# Minibinder mutants against an ArnR1-like winged helix-turn-helix protein

The target was the ArnR1-like winged helix-turn-helix domain-containing protein from *Ignisphaera aggregans*.

Target sequence: MNRKRNKLLIVMDILETLSRESIAPTRLAIHVNMPYDRLINILRELESKGLIKIVDGSHSRSVVLTDKGLKLLEELRRIKNILSEYGLL

Starting binder sequence: EEEEEEEEEEGSEEARRRFRAFFYEMEIYLAKLELKELEKERREVERMYRISENPDLRELLEEILEEIEEEMEELEREIEEYRRLLEELARQ

In silico complex, binder last:
């Protein structure tokens, strides 16, 4: 069955990964098990919201989490904990 | 001879209609399964939206909800189209 992965889970997975390390988009696509073209579209969306930043270096790109992105991730973690306590996840 | 050829063509067309009907039914079934998953996702995102106090997260969740609803609408249109095609086959 070729179901799309839940977009919120994908975004959370991306932000969690970035909270641990900056990473090249190609490596990030492997980490979140997603085709590169789909990942890049999501990353540009997140960058437009100021949640991440795509940094062009002389040899490669990297993706980093911004302060705004970290605050959003912290809120997601809080909500997930609340919902887990009530069995709603 | 001519009657036999017409019967073979009619039998072949009947077999093709049955396979098409099966594929349409299969596509409807798969679309309904996907709709159920999207409804679960929508409810989860709605709950997170109601709890969230972070304005950036609320905006992200609103956009995700819009995308889920658009996907559900597309699947509903697919189901209606396949149902229409099944009705057309049944009239033949």
């Amino acid at each position: 069955m070729n179901r799309k992965r839940n977009k919120l889970l994908i975004v959370m997975d991306i932000l969690e990964t970035l909270s641990r390390e900056s990473i090249a988009p190609t490596r990030l696509a492997i980490h979140v098990n997603m085709p590169y073209d789909r990942l890049i579209n999501i990353l540009r969306e997140l960058e437009s919201k100021g949640l991440i930043k795509i940094v062009d270096g002389s040899h490669s790109r990297s993706v980093v989490l911004t302060d705004k992105g970290l605050k959003l991730l912290e809120e997601l973690r809080r909500i997930k904990n609340i919902l887990s306590e009530y069995g709603l996840l | 001879e001519e009657e036999e050829e017409e019967e073979e063509e009619e039998g072949s067309e009947e077999a093709r209609r049955r396979f098409r009907a099966f594929f349409y039914e299969m596509e409807i079934y798969l679309a309904k399964l996907e709709l159920k998953e999207l409804e679960k996702e929508r409810r989860e995102v709605e709950r997170m939206y109601r709890i969230s106090e972070n304005p950036d997260l609320r905006e992200l969740l609103e956009e995700i909800l819009e995308e889920i609803e658009e996907e559900m609408e597309e699947l509903e249109r697919e189901i209606e189209e396949y149902r229409r095609l099944l009705e057309e086959l049944a009239r033949q």

All structures were predicted, and every statement about binding was inferred from them rather than measured.

## Mutant 1: Glu44→Thr, Glu59→Asp, Glu71→Asp

In the starting binder, Glu44 of helix 1 grazed target Asn6, while Glu59 and Glu71 of helix 2 grazed target Lys49 and Lys4, respectively. The replacements were predicted to be advantageous, and the mutant became the working design. Thr44 lightly touched target Leu88 and Leu89, Asp71 brushed target Arg3, and Asp59 had no stable partner. These faint contacts did not explain the gain.

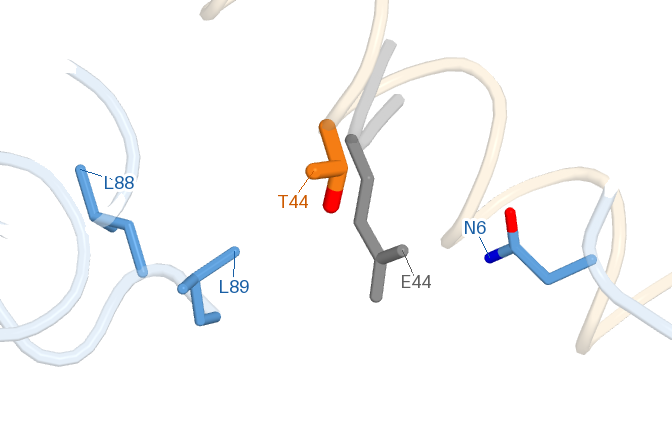
Glu44→Thr near target Asn6, Leu88 and Leu89, with the old side chain in gray, the new one in orange and target residues in blue. Dashes in these pictures mark polar contacts in a single prediction; the text follows the consensus of the predictions, so the two can differ.

## Mutant 2: Glu53→His, Asp56→Gln, Leu60→Phe, Ile64→Trp

Glu53, in the binder's interhelical loop, hydrogen-bonded through its backbone to target Glu75. In helix 2, Asp56 lay against target Lys68, Leu60 against Lys49 and Leu72, and Ile64 against Lys7 and Leu8. This set was predicted to be severely damaging and was discarded. No reliable complex emerged, perhaps because two aromatic rings crowded a surface suited to smaller side chains.

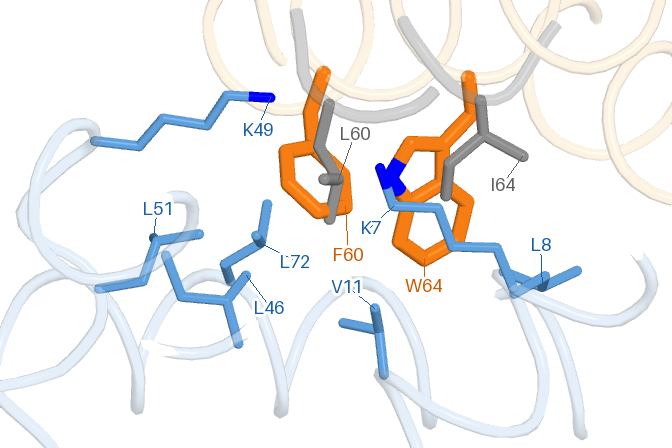
Leu60→Phe and Ile64→Trp with target Lys7, Leu8, Val11, Lys49 and Leu72.

## Mutant 3: Glu34→Gln, Asn54→Ser, Glu63→Ser, Ala90→Leu

Binder Glu34 (helix 1) and Glu63 (helix 2) formed salt bridges with target Arg3 and Lys49, respectively. Loop residue Asn54 rested on target Glu75, and Ala90 lay outside the interface. Predicted to be advantageous, all four replacements entered the working design.

Gln34 packed against target Arg3 and Lys4, Ser63 hydrogen-bonded to Lys49, and Ser54 bonded to Glu75 through both backbone and side chain. Leu90 found no partner. Binder Glu41 also gained hydrogen bonds to the backbone of target Lys7 and Leu8. The added polar bonds may have outweighed the lost salt bridges.

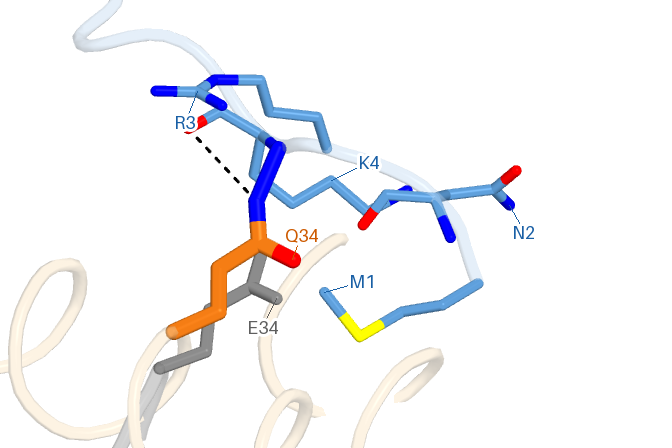
Glu34→Gln beside target Met1, Asn2, Arg3 and Lys4.

## Mutant 4: Glu41→Asn, Ser54→Tyr, Asp71→Gln

Binder Glu41 lay against target Asn6 and bonded to the backbone of Lys7 and Leu8. Ser54 held target Glu75, and Asp71 now contacted target Lys4 and formed a salt bridge with Lys7. The prediction was that the mutant would be damaging, so it was dropped. Asn41 bonded to target Asn6 instead of that backbone, Tyr54 packed on target Lys71, Leu72 and Glu75 without hydrogen bonding, and neutral Gln71 lost the salt bridge. The extra packing apparently did not repay these losses.

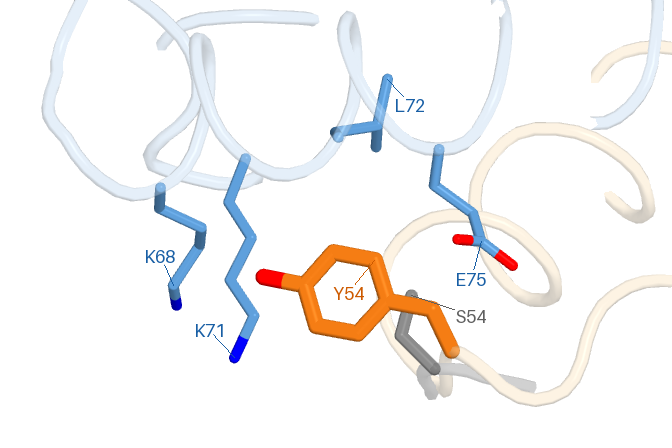
Ser54→Tyr with target Lys68, Lys71, Leu72 and Glu75.

## Mutant 5: Glu53→Asp, Asp56→Tyr, Leu60→Thr

Binder Glu53 bonded through its backbone to target Glu75, and Asp56 touched target Lys68. Leu60 sat among target Val11, Lys49, Leu51 and Leu72. The combination was predicted to be highly damaging and was not kept. Its placement on the target became uncertain, possibly because small, polar threonine filled leucine's largely hydrophobic site poorly.

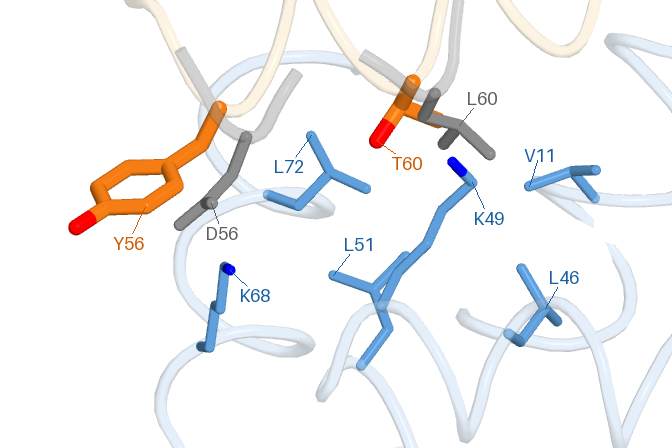
Leu60→Thr and Asp56→Tyr with target Val11, Lys49, Leu51, Lys68 and Leu72.

## Mutant 6: Glu53→Gly, Ile68→Val, Glu78→Asp

The backbone bond from binder Glu53 to target Glu75 brought two negative charges close together. In helix 2, Ile68 grazed target Lys7 and Glu78 rested on target Met1. These replacements were predicted to be advantageous and were carried forward. Gly53 kept the bond without the opposing carboxylate, a plausible source of the gain. Val68 and Asp78 touched their partners only lightly, while binder Asp71 added packing against target Lys7.

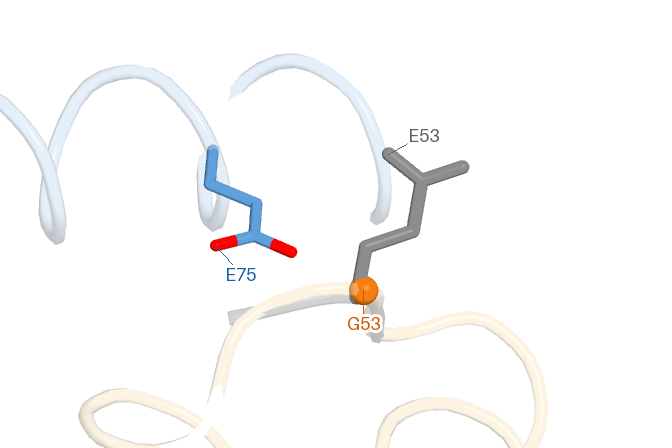
Glu53→Gly beside target Glu75.

## Mutant 7: Leu57→Phe, Ile64→Leu, Leu75→Tyr

Along binder helix 2, Leu57 contacted target Leu72, Glu75 and Leu76; Ile64 contacted Lys7, Leu8 and Val11; and Leu75 contacted Met1 and Lys4. The mutant was set aside, its replacements predicted to be damaging. Phe57 additionally reached target Ile79, and Tyr75 bonded to the backbone of target Asn2 and Lys4. However, Leu64 lost target Val11, and binder Gln34, Leu38 and Val45 each lost contacts, suggesting that helix 1 was less well seated.

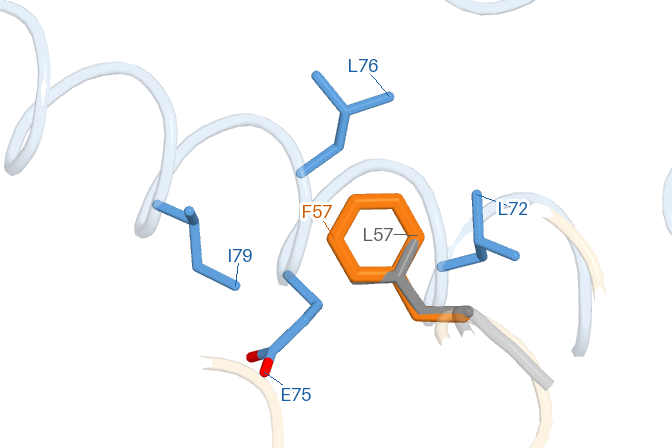
Leu57→Phe with target Leu72, Glu75, Leu76 and Ile79.

## Mutant 8: Val45→Asn, Arg47→Lys, Glu74→Gln

In binder helix 1, Val45 touched target Leu8, while Arg47 lay across target Leu83 and Leu88 and bonded to the Leu88 backbone. Glu74, in helix 2, formed a salt bridge with target Lys4. The changes were predicted to be damaging and were rejected. Asn45 still met target Leu8, but Lys47 only grazed Leu83 and Gln74 lost its partner. Loosening both ends of the interface probably contributed.

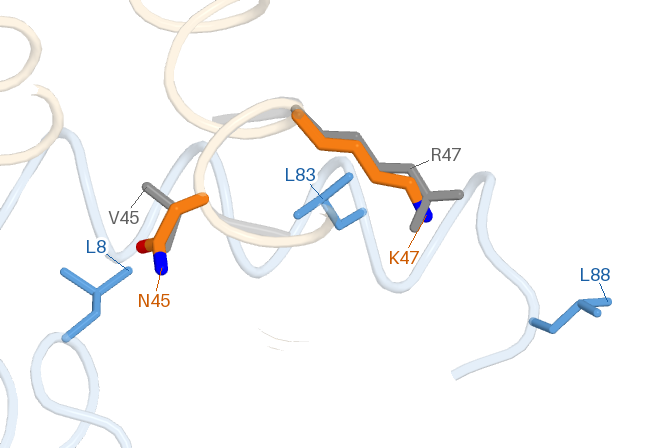
Arg47→Lys and Val45→Asn with target Leu8, Leu83 and Leu88.

## Mutant 9: Gln34→Leu, Asp59→Asn, Leu60→His, Glu74→Ser

Binder Gln34 touched target Arg3 and bonded to the Lys4 backbone. Asp59 and Glu74 made salt bridges with target Lys49 and Lys4, respectively, and Leu60 occupied the site by target Val11. A strongly damaging effect was predicted, and the working design stood. No dependable binding mode was found. Removing both salt bridges while putting a polar ring in a hydrophobic site could account for this.

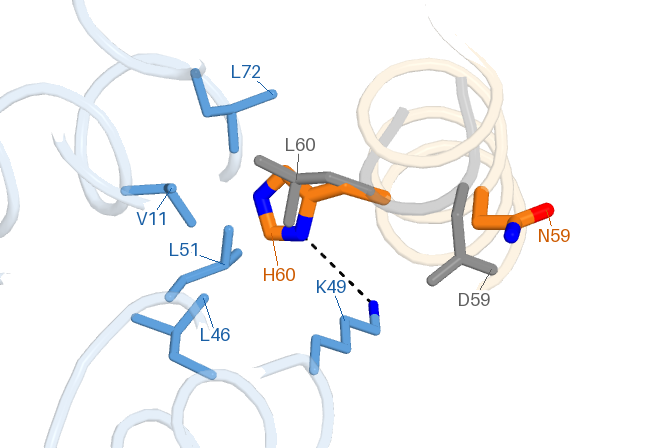
Leu60→His and Asp59→Asn with target Val11, Leu46, Lys49, Leu51 and Leu72.

## Mutant 10: Val45→Ile, Arg47→Val, Met48→Glu

Binder Val45 contacted target Leu8, Arg47 held target Leu83 and Leu88, and neighbouring Met48 spanned target Leu8, Ile79, Lys80 and Leu83. This helix 1 mutant was predicted to be damaging and was not retained. Glu48 gained a salt bridge with target Lys80, but both it and Ile45 lost target Leu8, and Val47 kept only Leu83. The new charge pair seemed a poor exchange for hydrophobic coverage.

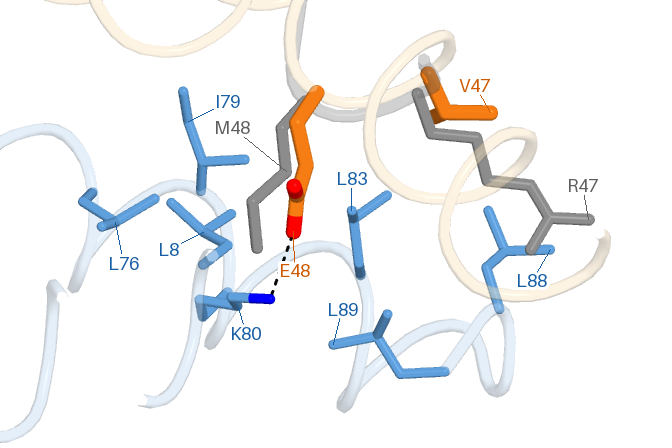
Met48→Glu and Arg47→Val with target Leu8, Ile79, Lys80, Leu83 and Leu88.

## Mutant 11: Gln34→His, Leu38→Arg, Ile51→Leu, Leu60→Val

Binder Gln34 and Leu38 engaged target Lys4, with Gln34 also touching Arg3. Ile51, late in helix 1, covered target Ile79 and Leu83, and Leu60 sat between target Val11 and Leu72. Together the replacements were predicted to be damaging, and none was adopted. Leu51 preserved the packing, but His34 lost the backbone bond and Arg38 merely skimmed target Lys4, Arg5 and Asn6. Val60 lost target Val11 and only grazed its other partners, probably because it was too short.

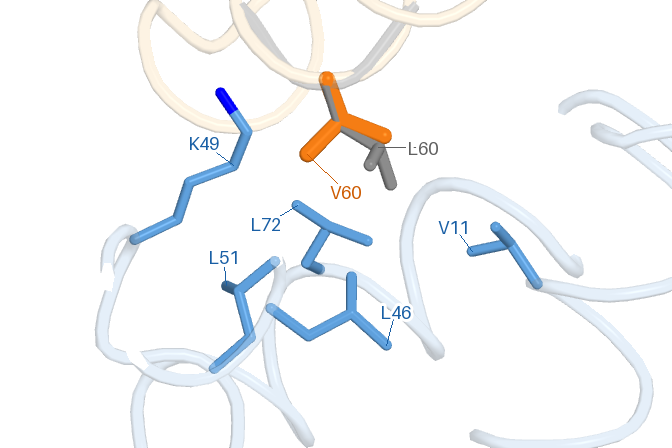
Leu60→Val with target Val11, Leu46, Lys49, Leu51 and Leu72.

## Mutant 12: Glu1→Asp, Phe23→Tyr, Arg47→Leu, Val68→Ala

Binder Glu1 and Phe23 had no lasting target contacts. Arg47 held target Leu83 and Leu88, and Val68 brushed target Lys7. The set, predicted to be damaging, was discarded. Leu47 kept the packing but had no side-chain donor for the target Leu88 backbone. Ala68 lost contact, as did binder Asp71 with target Lys7, and binder Ser63 no longer bonded to target Lys49. Any of these losses may have mattered.

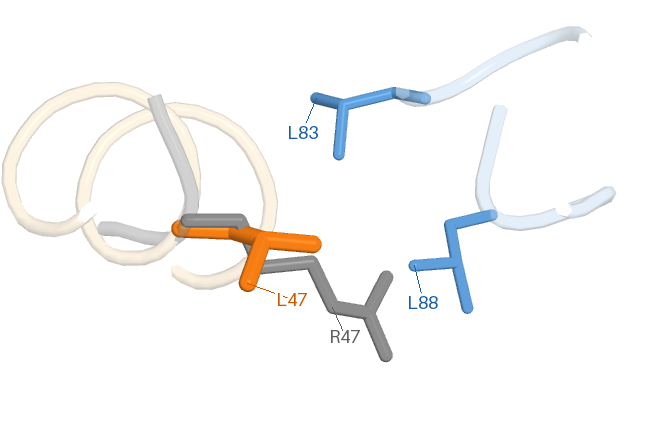
Arg47→Leu with target Leu83 and Leu88.

## Mutant 13: Arg47→Lys, Ser52→Val, Gly53→Val, Asp71→Ala

Binder Arg47 engaged target Leu83 and Leu88, and Asp71 engaged target Lys4 and Lys7. In the loop, Ser52 grazed target Glu75 and Ile79, and Gly53 bonded to Glu75. The effect was predicted to be very damaging, leaving the working design unchanged.

Lys47 kept the bond to target Leu88 this time, and Val52 packed on target Ile79. Val53 and Ala71 lost their contacts, however, and binder Ser54 lost its backbone bond to target Glu75. Branched valines may have distorted the loop.

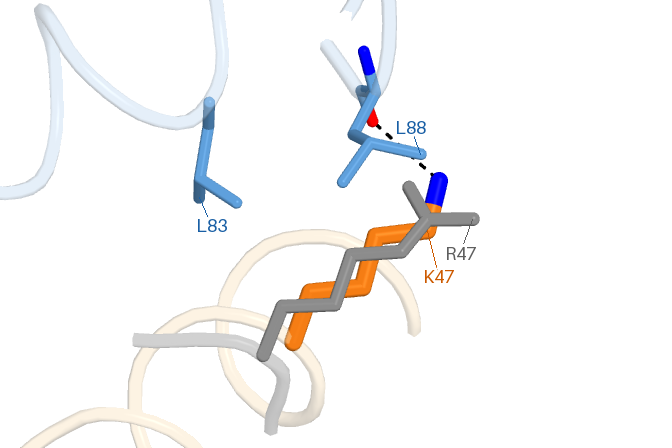
Arg47→Lys with target Leu83 and Leu88.

## Mutant 14: Gln34→Thr, Glu41→His, Ser52→Phe

Binder Gln34 bonded to the backbone of target Lys4, and Glu41 to that of Lys7 and Leu8. Ser52 lightly touched target Glu75 and Ile79. The mutant was predicted to be severely damaging and was rejected. Thr34 disengaged, and His41 lost the bond to target Leu8. Phe52 packed on target Ile79, but binder Gly53 released target Glu75. Polar anchoring therefore appeared weaker in both helix 1 and the loop.

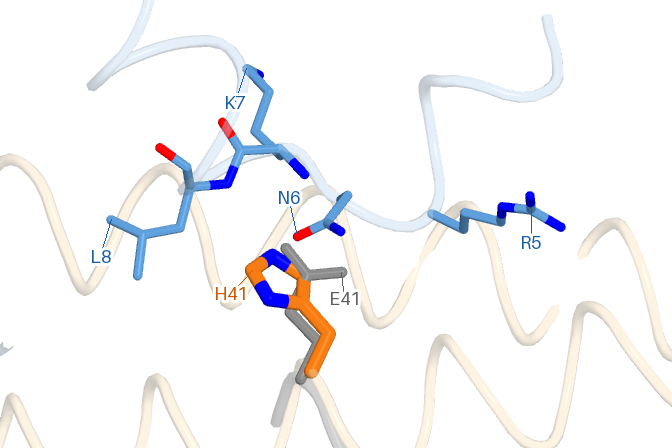
Glu41→His with target Arg5, Asn6, Lys7 and Leu8.

## Mutant 15: Glu41→Tyr, Ser63→Thr, Glu74→Gln, Asp78→Glu

Binder Glu41 held the backbone of target Lys7 and Leu8, Ser63 bonded to Lys49, Glu74 paired with Lys4, and Asp78 grazed Met1. These changes were predicted to be highly damaging and went no further. Tyr41 and Thr63 preserved the hydrogen bonds, but Gln74 and Glu78 had no stable partners. Binder Gln34 and Leu38 also released target Arg3 and Lys4, pointing to a weaker predicted hold on the target's N-terminus.

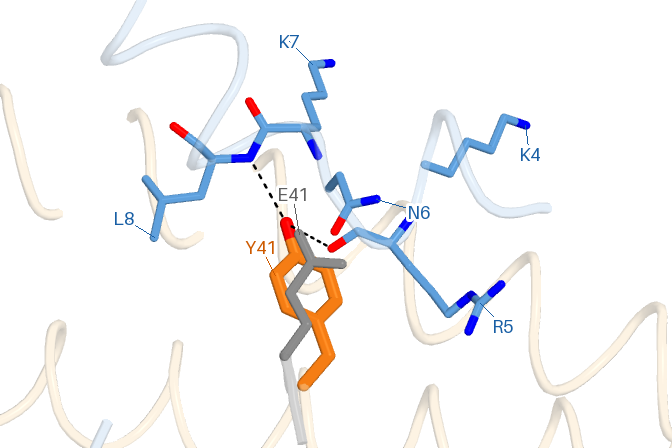
Glu41→Tyr with target residues Lys4 through Leu8.

## Mutant 16: Arg16→Lys, Gln34→Met, Asp78→Tyr

Binder Arg16 lay outside the interface, Gln34 engaged target Arg3 and Lys4, and Asp78 brushed target Met1. The three were predicted to be damaging and were dropped. Lys16 made no contact. Met34 and Tyr78 both packed on target Met1, but Met34 lost the Lys4 backbone bond, and binder Asp71 lost its salt bridge with target Lys7. Packing on the terminal methionine apparently did not compensate.

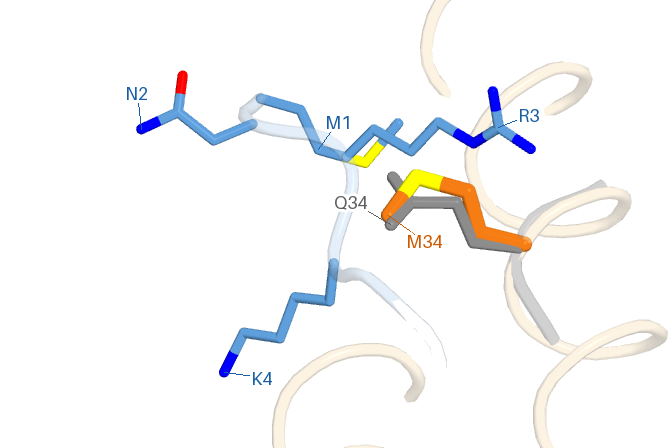
Gln34→Met with target Met1, Asn2, Arg3 and Lys4.

## Mutant 17: Glu27→Leu, Leu60→Phe, Ile64→Tyr

Binder Glu27, in helix 1, grazed target Met1. Leu60 touched target Val11, Lys49, Leu51 and Leu72, and Ile64 touched target Lys7, Leu8 and Val11. The prediction was strongly damaging, so the working design was kept.

Leu27 made no contact, and Phe60 traded target Lys49 and Leu51 for Leu8. Tyr64 bonded to target Asn6 and the backbone of Lys7 and Leu8 but lost Val11, while binder Gln34 and Leu38 lost contacts. As in mutant 2, paired aromatics seemed too bulky here.

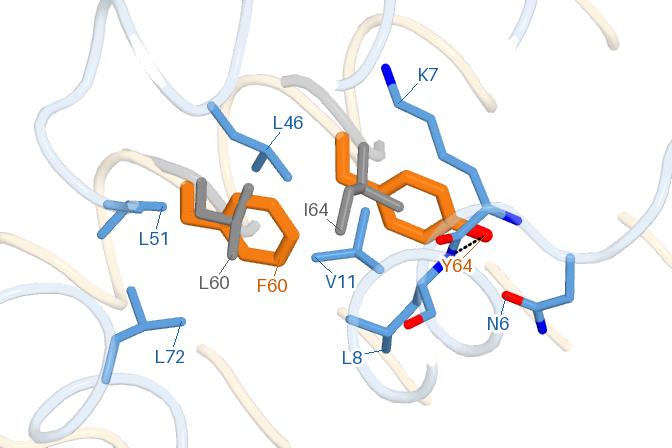
Leu60→Phe and Ile64→Tyr with target Asn6, Lys7, Leu8, Val11, Leu51 and Leu72.

## Mutant 18: Asp59→Leu, Glu74→Lys, Leu75→Glu

Binder Asp59 and Glu74 formed salt bridges with target Lys49 and Lys4, respectively, and Leu75 packed on target Met1 and Lys4. The replacements were predicted to be damaging and were not adopted. Leu59 touched target Lys49 without a charge pair, and the new residues at 74 and 75 disengaged. The target's Lys4 region seemed to favor an acid at binder position 74 and a nonpolar neighbour at 75.

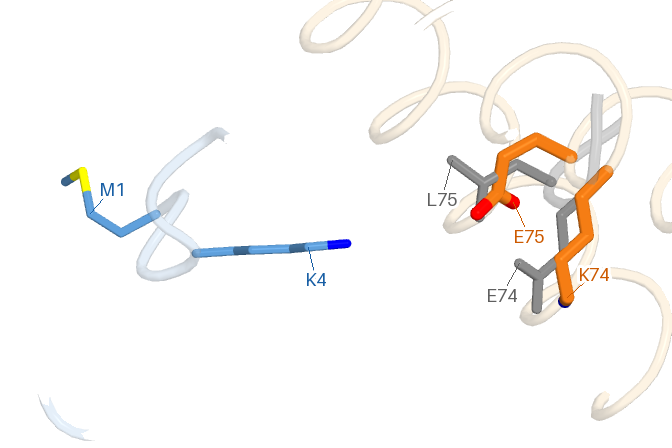
Leu75→Glu and Glu74→Lys with target Met1 and Lys4.

## Mutant 19: Leu38→Lys, Leu60→Lys, Glu67→Lys, Asp71→Glu

Binder Leu38 touched target Lys4, and Leu60 occupied the site by target Val11. Glu67 lay against target Lys7 near Glu45, and Asp71 paired with target Lys7. Predicted to be severely damaging, the mutant was discarded. It could not be placed reliably on the target. The added lysines would have faced a lysine-rich surface, and Lys60 would probably have put a charge in a hydrophobic site.

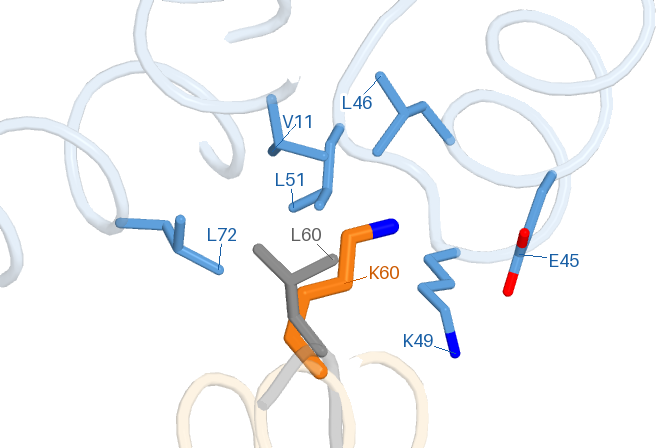
Leu60→Lys, overlaid on the working design's pose, with target Val11, Glu45, Leu46, Lys49, Leu51 and Leu72.

## The final design and what the target favored

Mutant 6, which included the replacements of mutants 1 and 3, was the best design. Its interface was modelled with confidence, and its predicted binding was far better than that of the starting binder.

Final binder sequence: EEEEEEEEEEGSEEARRRFRAFFYEMEIYLAKLQLKELEKERRTVERMYRISGSPDLRDLLESILEEVEEDMEELERDIEEYRRLLEELLRQ

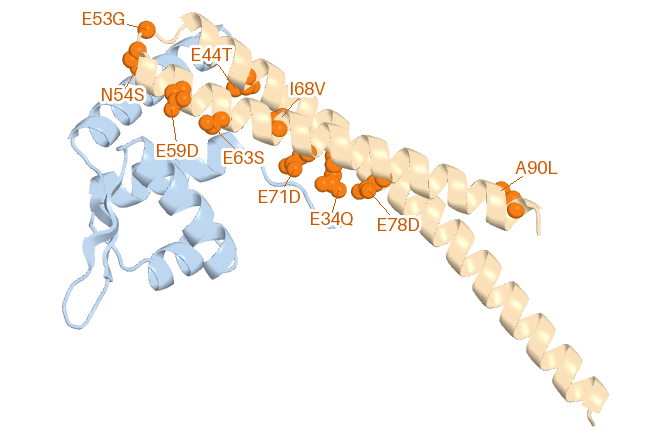
The final complex, with the target in pale blue, the binder in pale orange and side chains that differ from the start as orange spheres.

Because replacements always came in groups, the preferences at individual positions remained inferences. The predictions favored a center of medium-sized nonpolar side chains. Binder Leu57, Leu60 and Ile64 covered the surface around target Leu8, Val11, Leu51, Leu72 and Leu76, while Val45, Met48 and Ile51 covered target Leu8, Ile79 and Leu83. Every mutant that altered Leu60 or Ile64 fared worse.

Around this center, the predictions favored hydrogen bonds to the target backbone, from binder Gln34 to Lys4, Glu41 to Lys7 and Leu8, and Arg47 to Leu88. Acids at binder positions 59, 71 and 74 suited target Lys49, Lys7 and Lys4, respectively, supported by Ser63 on target Lys49 and by Leu38 and Leu75 on target Lys4. Small, uncharged Gly53 and Ser54 let the binder's loop hold target Glu75.

The predictions disfavored aromatic, shorter or polar residues at binder position 60, aromatics at 64, bulk in the loop, and added positive charge facing the target's basic N-terminus. New contacts were generally a poor trade when they came with the loss of these polar anchors.